# Shaping a nanobody against a DUF721 protein

The surface this nanobody covers is almost entirely helical. On the target, a DUF721 domain-containing protein from Bacteroidota, two helices meet at a short glycine turn, and a further helical stretch lies alongside them. Together they present methionines, an isoleucine and leucines among charged and polar side chains.

The target sequence: MTNKYISPTSRQPGTTTVKEAFDKLLQVYKLRGRFNETYLEAFWGRMMGQTIASRTTRLYVRDSVLYIELSSAPLRNELVNAKQKVIQLVNKEIGSEVITDVIFI

The starting nanobody: QLQLVESGGGLVQPGGSLRLSCEASGFTFELSAMYWYRQAPGKQRELVAFISPVLISDYADSVKGRFTISRDNAKNTVYLQMNSLRPEDTAIYYCVTDDWEGGDGIRYWGKGTPVTVSS

Backbone model:
């Protein structure tokens, strides 16, 4: 049977919303395909060094947010002050602006 | 291939200063932590200083306040400014980084640059 038509004179929000949803889904799949936990651990160790990596108990991505669990409160406080640089470097490694925030736990 | 080339070592009197350089290639320097290690005669290699791409740095207690690590990403170079040098700072100084490919962080060492602090 015939496809459902969307009027060309209808409001733009519907069309923009479909494109936005598709783009976000594509970003999530690219992130998951490139940013599994093993890859994240290797990248974090290279970027921050073994000393910081040894105090990192877990890292993962959820909803475009990078969560980093640390066993050292002084280190956590230092990294909070460098949050924007961490976001920048992670997105540079990914090759696109996929990570929107980093939370140090 | 990953390369680390140290320079700037030499003979200096106690209380003097030296600036070590390490030129890096074969990896994404701006995303990599860099280290200085040293090995004195008859001793094990020890960490001297470390610097991350976000400029978090740390030092061995024995050099705090005297040594400063820095980096220049445009030149792919890490530096160690060594001030107020003492005879116990005599060692071969190594530039170090971890190879992240493969996931295990295999450590790569330069050939080293010798530093002698002596009257």
């Amino acid at each position: 049977m015939t496809n459902k038509y969307i009027s060309p004179t209808s409001r733009q929000p519907g069309t923009t919303t479909v494109k936005e949803a598709f783009d976000k889904l594509l970003q999530v799949y690219k992130l998951r395909g490139r940013f599994n936990e093993t890859y994240l651990e290797a990248f974090w160790g290279r970027m921050m060094g073994q000393t910081i990596a040894s105090r990192t108990t877990r890292l993962y991505v959820r909803d475009s947010v990078l969560y980093i669990e640390l066993s050292s409160a002084p280190l956590r406080n230092e990294l909070v002050n460098a949050k924007q640089k961490v976001i920048q470097l992670v997105n540079k490694e990914i090759g696109s602006e996929v990570i929107t925030d980093v939370i140090f736990i | 291939q990953l390369q680390l080339v140290e320079s700037g070592g030499g003979l200096v009197q106690p209380g003097g200063s030296l600036r070590l350089s390490c030129e890096a290639s074969g990896f994404t320097f701006e995303l990599s932590a860099m280290y200085w290690y040293r090995q004195a005669p008859g001793k094990q290699r020890e960490l001297v200083a470390f610097i991350s791409p976000v400029l978090i740095s740390d030092y061995a207690d024995s050099v705090k306040g005297r040594f400063t690590i820095s980096r220049d990403n445009a030149k792919n170079t890490v530096y160690l400014q060594m001030n107020s040098l003492r005879p116990e700072d005599t060692a071969i100084y190594y530039c170090v980084t971890d190879d992240w490919e493969g996931g295990d962080g295999i450590r790569y060492w330069g050939k080293g640059t010798p530093v002698t602090v002596s009257s």

Residues are numbered sequentially along each chain, without an antibody numbering scheme. The structures and outcomes here are all computed predictions, plausible but unmeasured.

At the start, the nanobody's first binding loop, CDR1, reaches from target Arg46 to Lys92. CDR2 covers the hydrophobic patch around target Met48 and Ile52, and CDR3 leans on Arg46. Each candidate in this ranked series is made from the current lead and compared with it.

## 1. Ser57 to Thr and Gly105 to Leu

Q: Can you tell me if Ser57 to Thr with Gly105 to Leu compromises binding?

A: It doesn't; predicted binding strengthens, and this becomes the current lead. In CDR3, Leu105 rests against target Arg46, where glycine has no lasting contact. Position 57 in CDR2 holds no steady contact either way. The new packing is a plausible cause, but the pose also shifts, and neither mutation is tested alone.

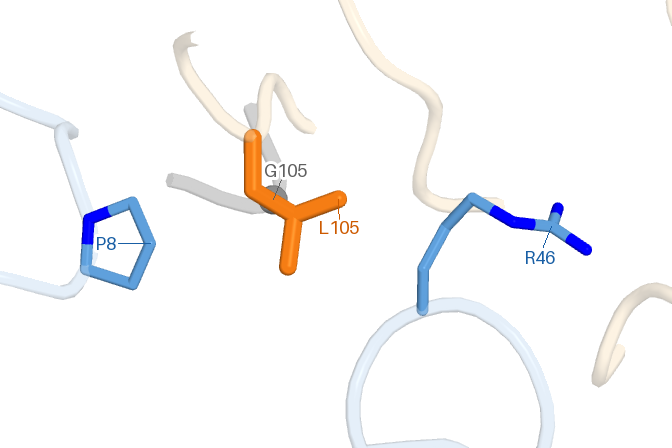
Gly105 to Leu near target Pro8 and Arg46, with the old binder laid onto the new pose, the old residue gray, the new one orange and the target blue. Only one of the repeated predictions is pictured each time, with dashes for its possible hydrogen bonds; some don't hold up in repeat predictions, and the text doesn't count them.

## 2. Trp100 to Ile

Q: Quick sanity check on Trp100 to Ile: gain, loss, or wash?

A: A predicted gain, and the mutation is carried forward. This CDR3 residue gives up target Val18 but keeps Ala42, Phe43 and Arg46. The pose shifts, and a backbone hydrogen bond to Arg46 passes from binder Leu31 to Ala33. The more compact isoleucine may let the loops settle better against the helix.

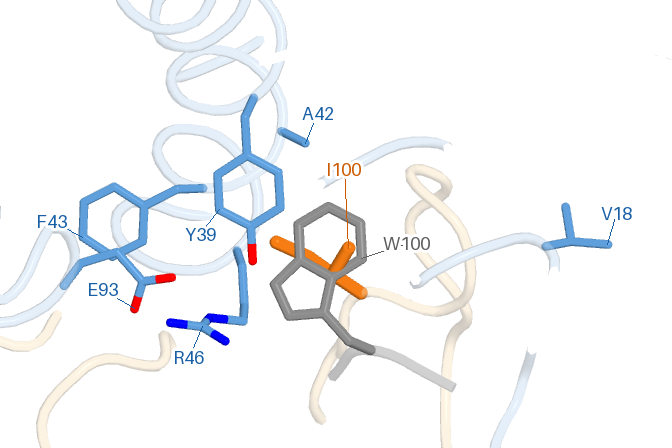
Trp100 to Ile among target Val18, Tyr39, Ala42, Phe43 and Arg46.

## 3. Ala33 to Leu

Q: Is Ala33 to Leu something I'd regret ordering, binding-wise?

A: Probably; predicted binding gets far worse, so the current lead stays. Ala33 in CDR1 hydrogen-bonds, backbone to backbone, with target Arg46 and Met47. With leucine, the model cannot place the nanobody reliably. Two backbones this close likely leave little room for a larger side chain.

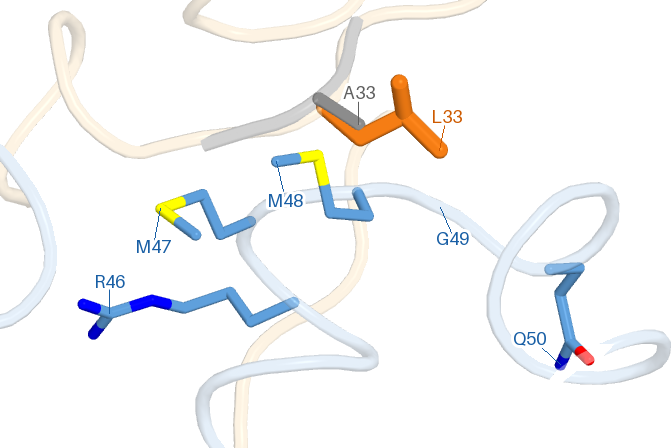
Ala33 to Leu, laid onto the earlier pose, beside target Arg46 through Gln50.

## 4. Pro53 to Ala

Q: Does Pro53 to Ala compromise binding?

A: No, it strengthens modelled binding and joins the current lead. Pro53 in CDR2 touches target Met47 and Leu89. Alanine loses Leu89 but keeps Met47 and hydrogen-bonds to its backbone, while binder Ala33 gives up its own bond to Met47. Proline lacks a backbone NH, so supplying that donor probably explains the gain.

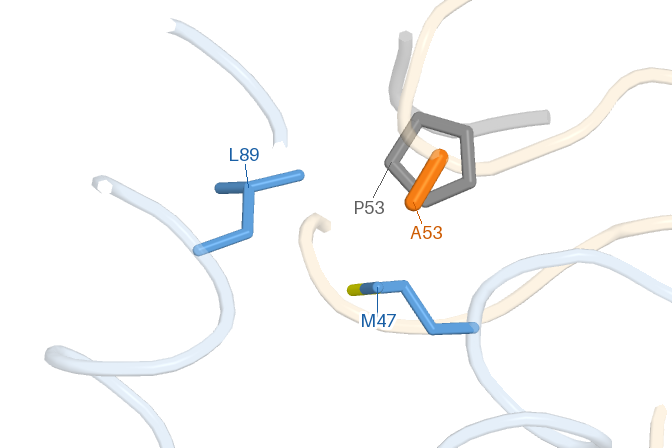
Pro53 to Ala beside target Met47 and Leu89.

## 5. Ser52 to Arg and Val54 to Leu

Q: Ser52 to Arg with Val54 to Leu: gain, loss, or wash?

A: A large predicted loss, and neither is kept. Ser52 touches target Met48; arginine adds a hydrogen bond to its backbone and reaches Ile52. Leu54 trades target Ala82 and Val86 for Leu89. The pose shifts, and binder Phe50 loses target Thr51 and Ile52. Extra bulk may unseat CDR2, though the blame cannot be divided between the mutations.

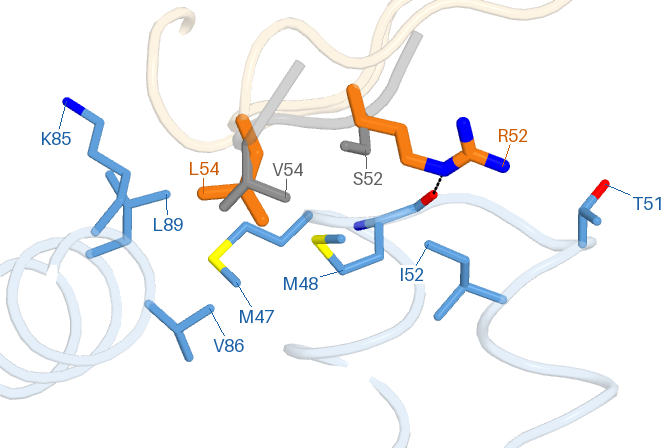
Ser52 to Arg and Val54 to Leu near target Met48, Ile52, Lys85 and Leu89.

## 6. Ser32 to Met and Gly103 to Arg

Q: Would I regret ordering Ser32 to Met with Gly103 to Arg?

A: Not really; expected binding is about the same, and the current lead stands. Met32 in CDR1 lies against target Arg46, and Arg103 in CDR3 against Thr38, where the original residues only graze the surface. The added contact brings no evident benefit.

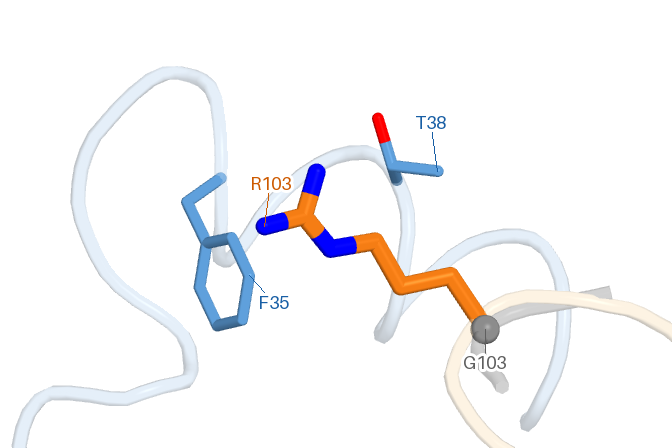
Gly103 to Arg near target Phe35 and Thr38.

## 7. Phe50 to Tyr and Ser52 to Trp

Q: Can you tell me if Phe50 to Tyr with Ser52 to Trp compromises binding?

A: Yes, severely, in the prediction, and both are dropped. In the current lead, Phe50 covers target Thr51 and Ile52, and Ser52 sits against Met48. The candidate yields no trustworthy pose. Crowding by tryptophan is a reasonable guess, but the tyrosine hydroxyl could also contribute.

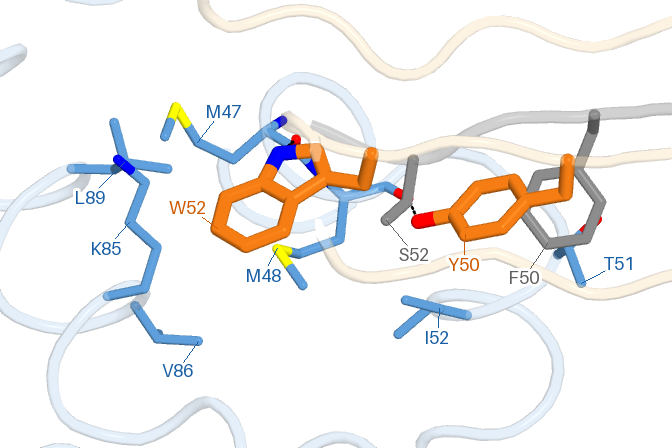
Phe50 to Tyr and Ser52 to Trp near target Met47, Met48, Thr51 and Ile52.

## 8. Ser32 to Trp and Ala33 to His

Q: Quick check on Ser32 to Trp with Ala33 to His: gain, loss, or wash?

A: A computed loss, so the current lead holds. Trp32 leans on target Arg46, while His33 keeps alanine's backbone bond and adds hydrogen bonds to the backbone of Gly45, Arg46 and Gly49. However, binder Tyr35 loses its contact with target Gly49 and its bond to Gln50, and binder Phe50 leaves Thr51. The larger residues seem to gain contacts at their neighbors' expense.

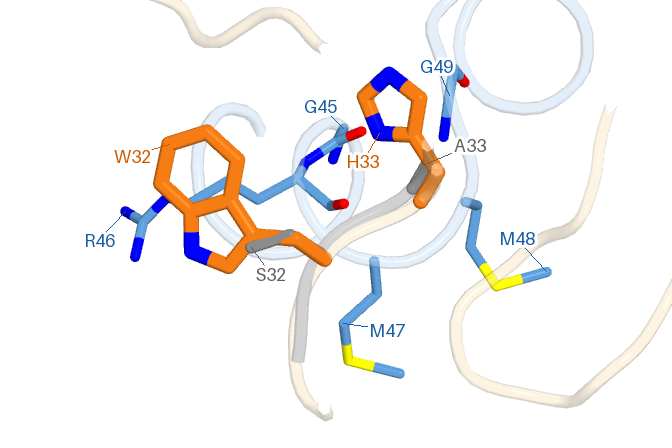
Ser32 to Trp and Ala33 to His beside target Gly45 through Gly49.

## 9. Ser52 to Met

Q: Is Ser52 to Met something I'd regret ordering?

A: Probably; modelled binding gets worse, and serine stays. Methionine keeps target Met48 and reaches Ile52, but binder Ile56 loses its own contact with that residue. A new hydrogen bond from binder Asp98 to target Gln50 does not rescue the candidate. This single mutation supports what the arginine and tryptophan candidates suggest: binder position 52 suits a small residue.

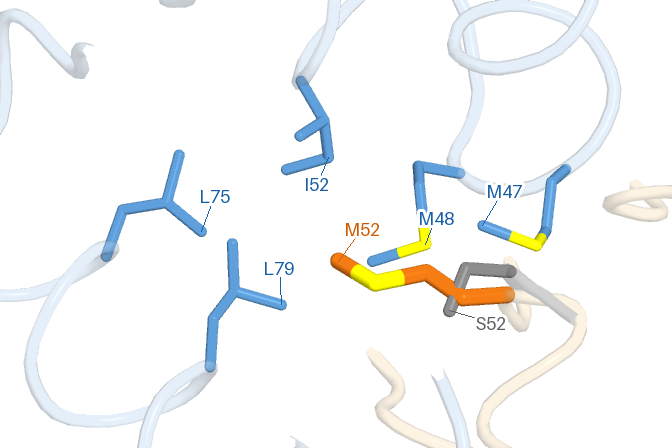
Ser52 to Met near target Met47, Met48, Ile52 and Leu79.

## 10. Gly103 to Val

Q: Does Gly103 to Val compromise binding?

A: No, predicted binding is intact, though no better, so glycine stays. Valine meets target Thr38 and Tyr39, where glycine only brushes Thr38 and Ala42, and binder Tyr35 loses target Gly49. Packing at this edge of the site appears to matter little.

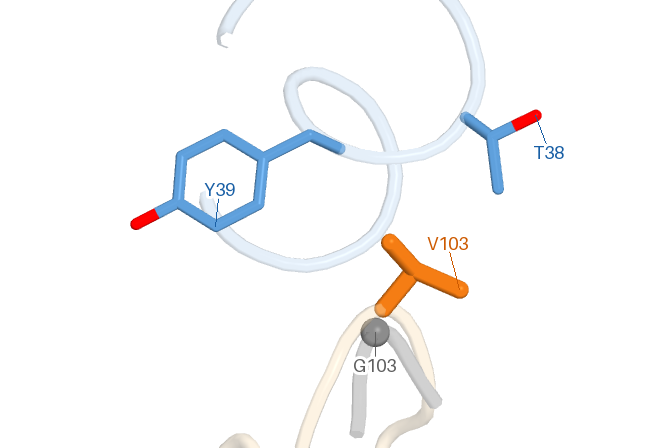
Gly103 to Val beside target Thr38 and Tyr39.

## 11. Leu55 to Gly and Asp104 to Arg

Q: Leu55 to Gly with Asp104 to Arg: gain, loss, or wash?

A: A predicted wash, and neither is carried forward. Position 55 in CDR2 and position 104 in CDR3 make no persistent target contact before or after. That probably explains why removing a side chain and reversing a charge are tolerated.

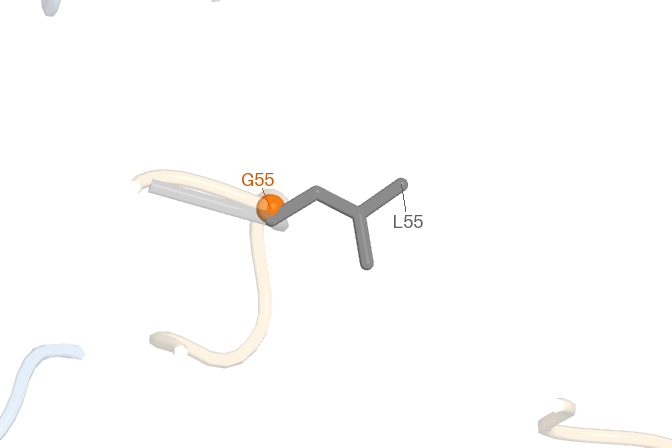
Leu55 to Gly, with no target residue close enough to draw.

## 12. Ser32 to Asp

Q: Binding-wise, would I regret ordering Ser32 to Asp?

A: Not really; computed binding is essentially unchanged, and the current lead remains. Aspartate turns a glancing contact with target Arg46 into a salt bridge. Elsewhere, binder Leu31 gains target Phe43, and binder Val54 loses Val86. The charge pair may only repay the cost of shedding the water around it.

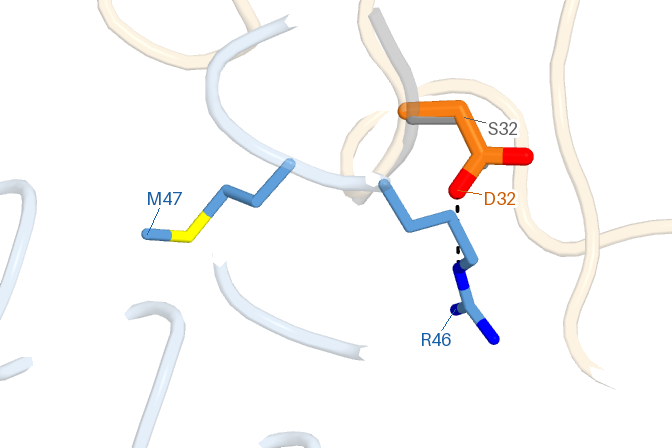
Ser32 to Asp beside target Arg46 and Met47.

## 13. Ala33 to Asp and Arg107 to Thr

Q: Can you tell me if Ala33 to Asp with Arg107 to Thr compromises binding?

A: Yes, predicted binding is far worse, and both are set aside. In the current lead, Ala33 bonds to the backbone of target Arg46, and Arg107 in CDR3 hydrogen-bonds to Gln50. No dependable pose emerges for the candidate. A carboxylate pressed against backbone carbonyls would be unfavorable, but losing Arg107 may matter too.

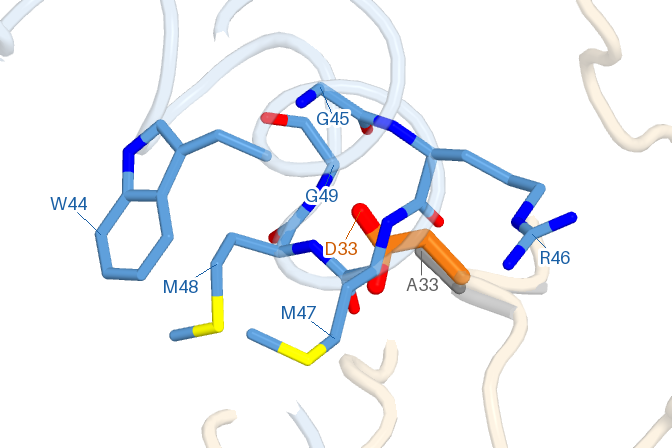
Ala33 to Asp, laid onto the earlier pose, beside target Trp44 through Gly49.

## 14. Gly103 to Ala

Q: Quick sanity check on Gly103 to Ala: gain, loss, or wash?

A: A wash in the model, leaving the current lead in place. Alanine skims target Thr38 and Ala42 just as glycine does, and binder Tyr35 loses target Gly49. As with arginine and valine, the position seems indifferent to the change.

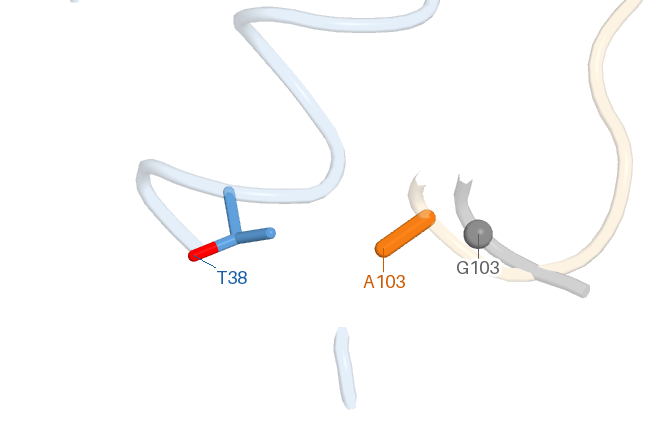
Gly103 to Ala beside target Thr38.

## 15. Ile56 to Gly

Q: Is Ile56 to Gly an order I'd regret?

A: Probably; expected binding weakens, so isoleucine stays. Ile56 in CDR2 nestles against target Ile52, Glu78 and Leu79, and glycine holds none of them. Binder Leu55 picks up target Met48 and Ile52, but binder Phe50 and Val54 lose Ile52 and Ala82, respectively. The patch likely needs the hydrophobic cover that Ile56 provides.

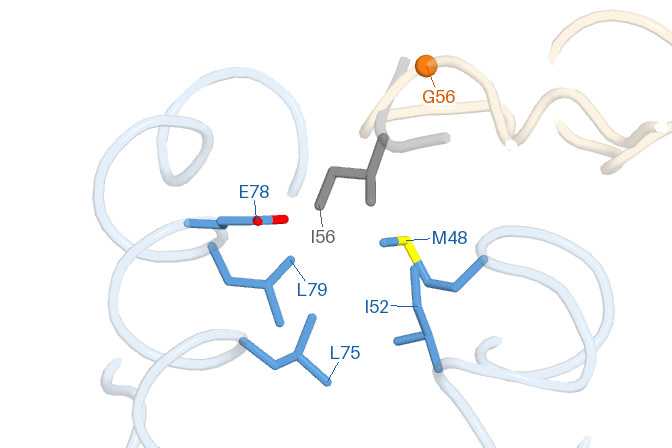
Ile56 to Gly near target Met48, Ile52, Glu78 and Leu79.

## 16. Ile100 to Trp

Q: Does Ile100 to Trp compromise binding?

A: Yes, predicted binding is weaker, and the current lead is kept. Ile100 fits against target Tyr39, Ala42, Phe43 and Arg46, whereas tryptophan retains only Ala42. This agrees with candidate 2 and suggests that a compact, branched side chain suits this helix face better than a broad ring system.

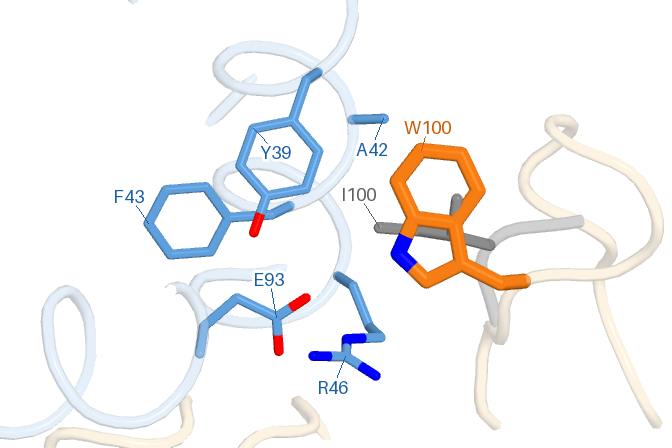
Ile100 to Trp among target Tyr39, Ala42, Phe43 and Arg46.

## The top-ranked design

Candidate 4 is the best overall, carrying Pro53 to Ala, Ser57 to Thr, Trp100 to Ile and Gly105 to Leu. Its predicted binding is far better than the starting nanobody's, and its interface is modelled with confidence.

Its sequence: QLQLVESGGGLVQPGGSLRLSCEASGFTFELSAMYWYRQAPGKQRELVAFISAVLITDYADSVKGRFTISRDNAKNTVYLQMNSLRPEDTAIYYCVTDDIEGGDLIRYWGKGTPVTVSS

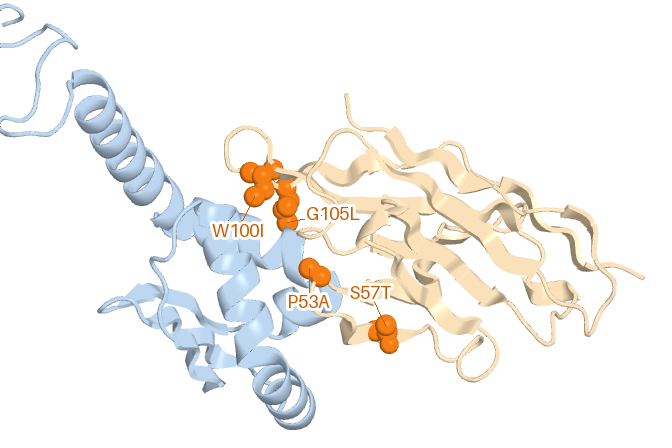
The whole final complex, with the target pale blue, the binder pale orange and the side chains that differ from the start as orange spheres.

## What this target wants

The predictions favor a close backbone approach to target Arg46 and Met47, with a small alanine at binder position 33 and a free backbone NH at 53. Around that center they favor hydrophobic cover. Binder Phe50, Val54 and Ile56 span the patch around target Met48, Ile52 and Leu79, with a small serine at binder position 52. Aliphatic Ile100 and Leu105 lie along the helix bearing target Ala42 and Arg46.

Other contacts complete the modelled interface, though none is tested alone. Binder Glu30 and Asp99 form salt bridges with target Lys92 and Arg46, binder Leu31 rests on Leu89, and binder Tyr35 and Arg107 hydrogen-bond to Gln50.

The predictions argue against bulk at binder positions 33 and 52, possibly charge at 33, proline at 53, glycine at 56 and tryptophan at 100. Positions 32, 55, 103 and 104 tolerate change, but none of the mutations tried there improves predicted binding, even when it adds a contact.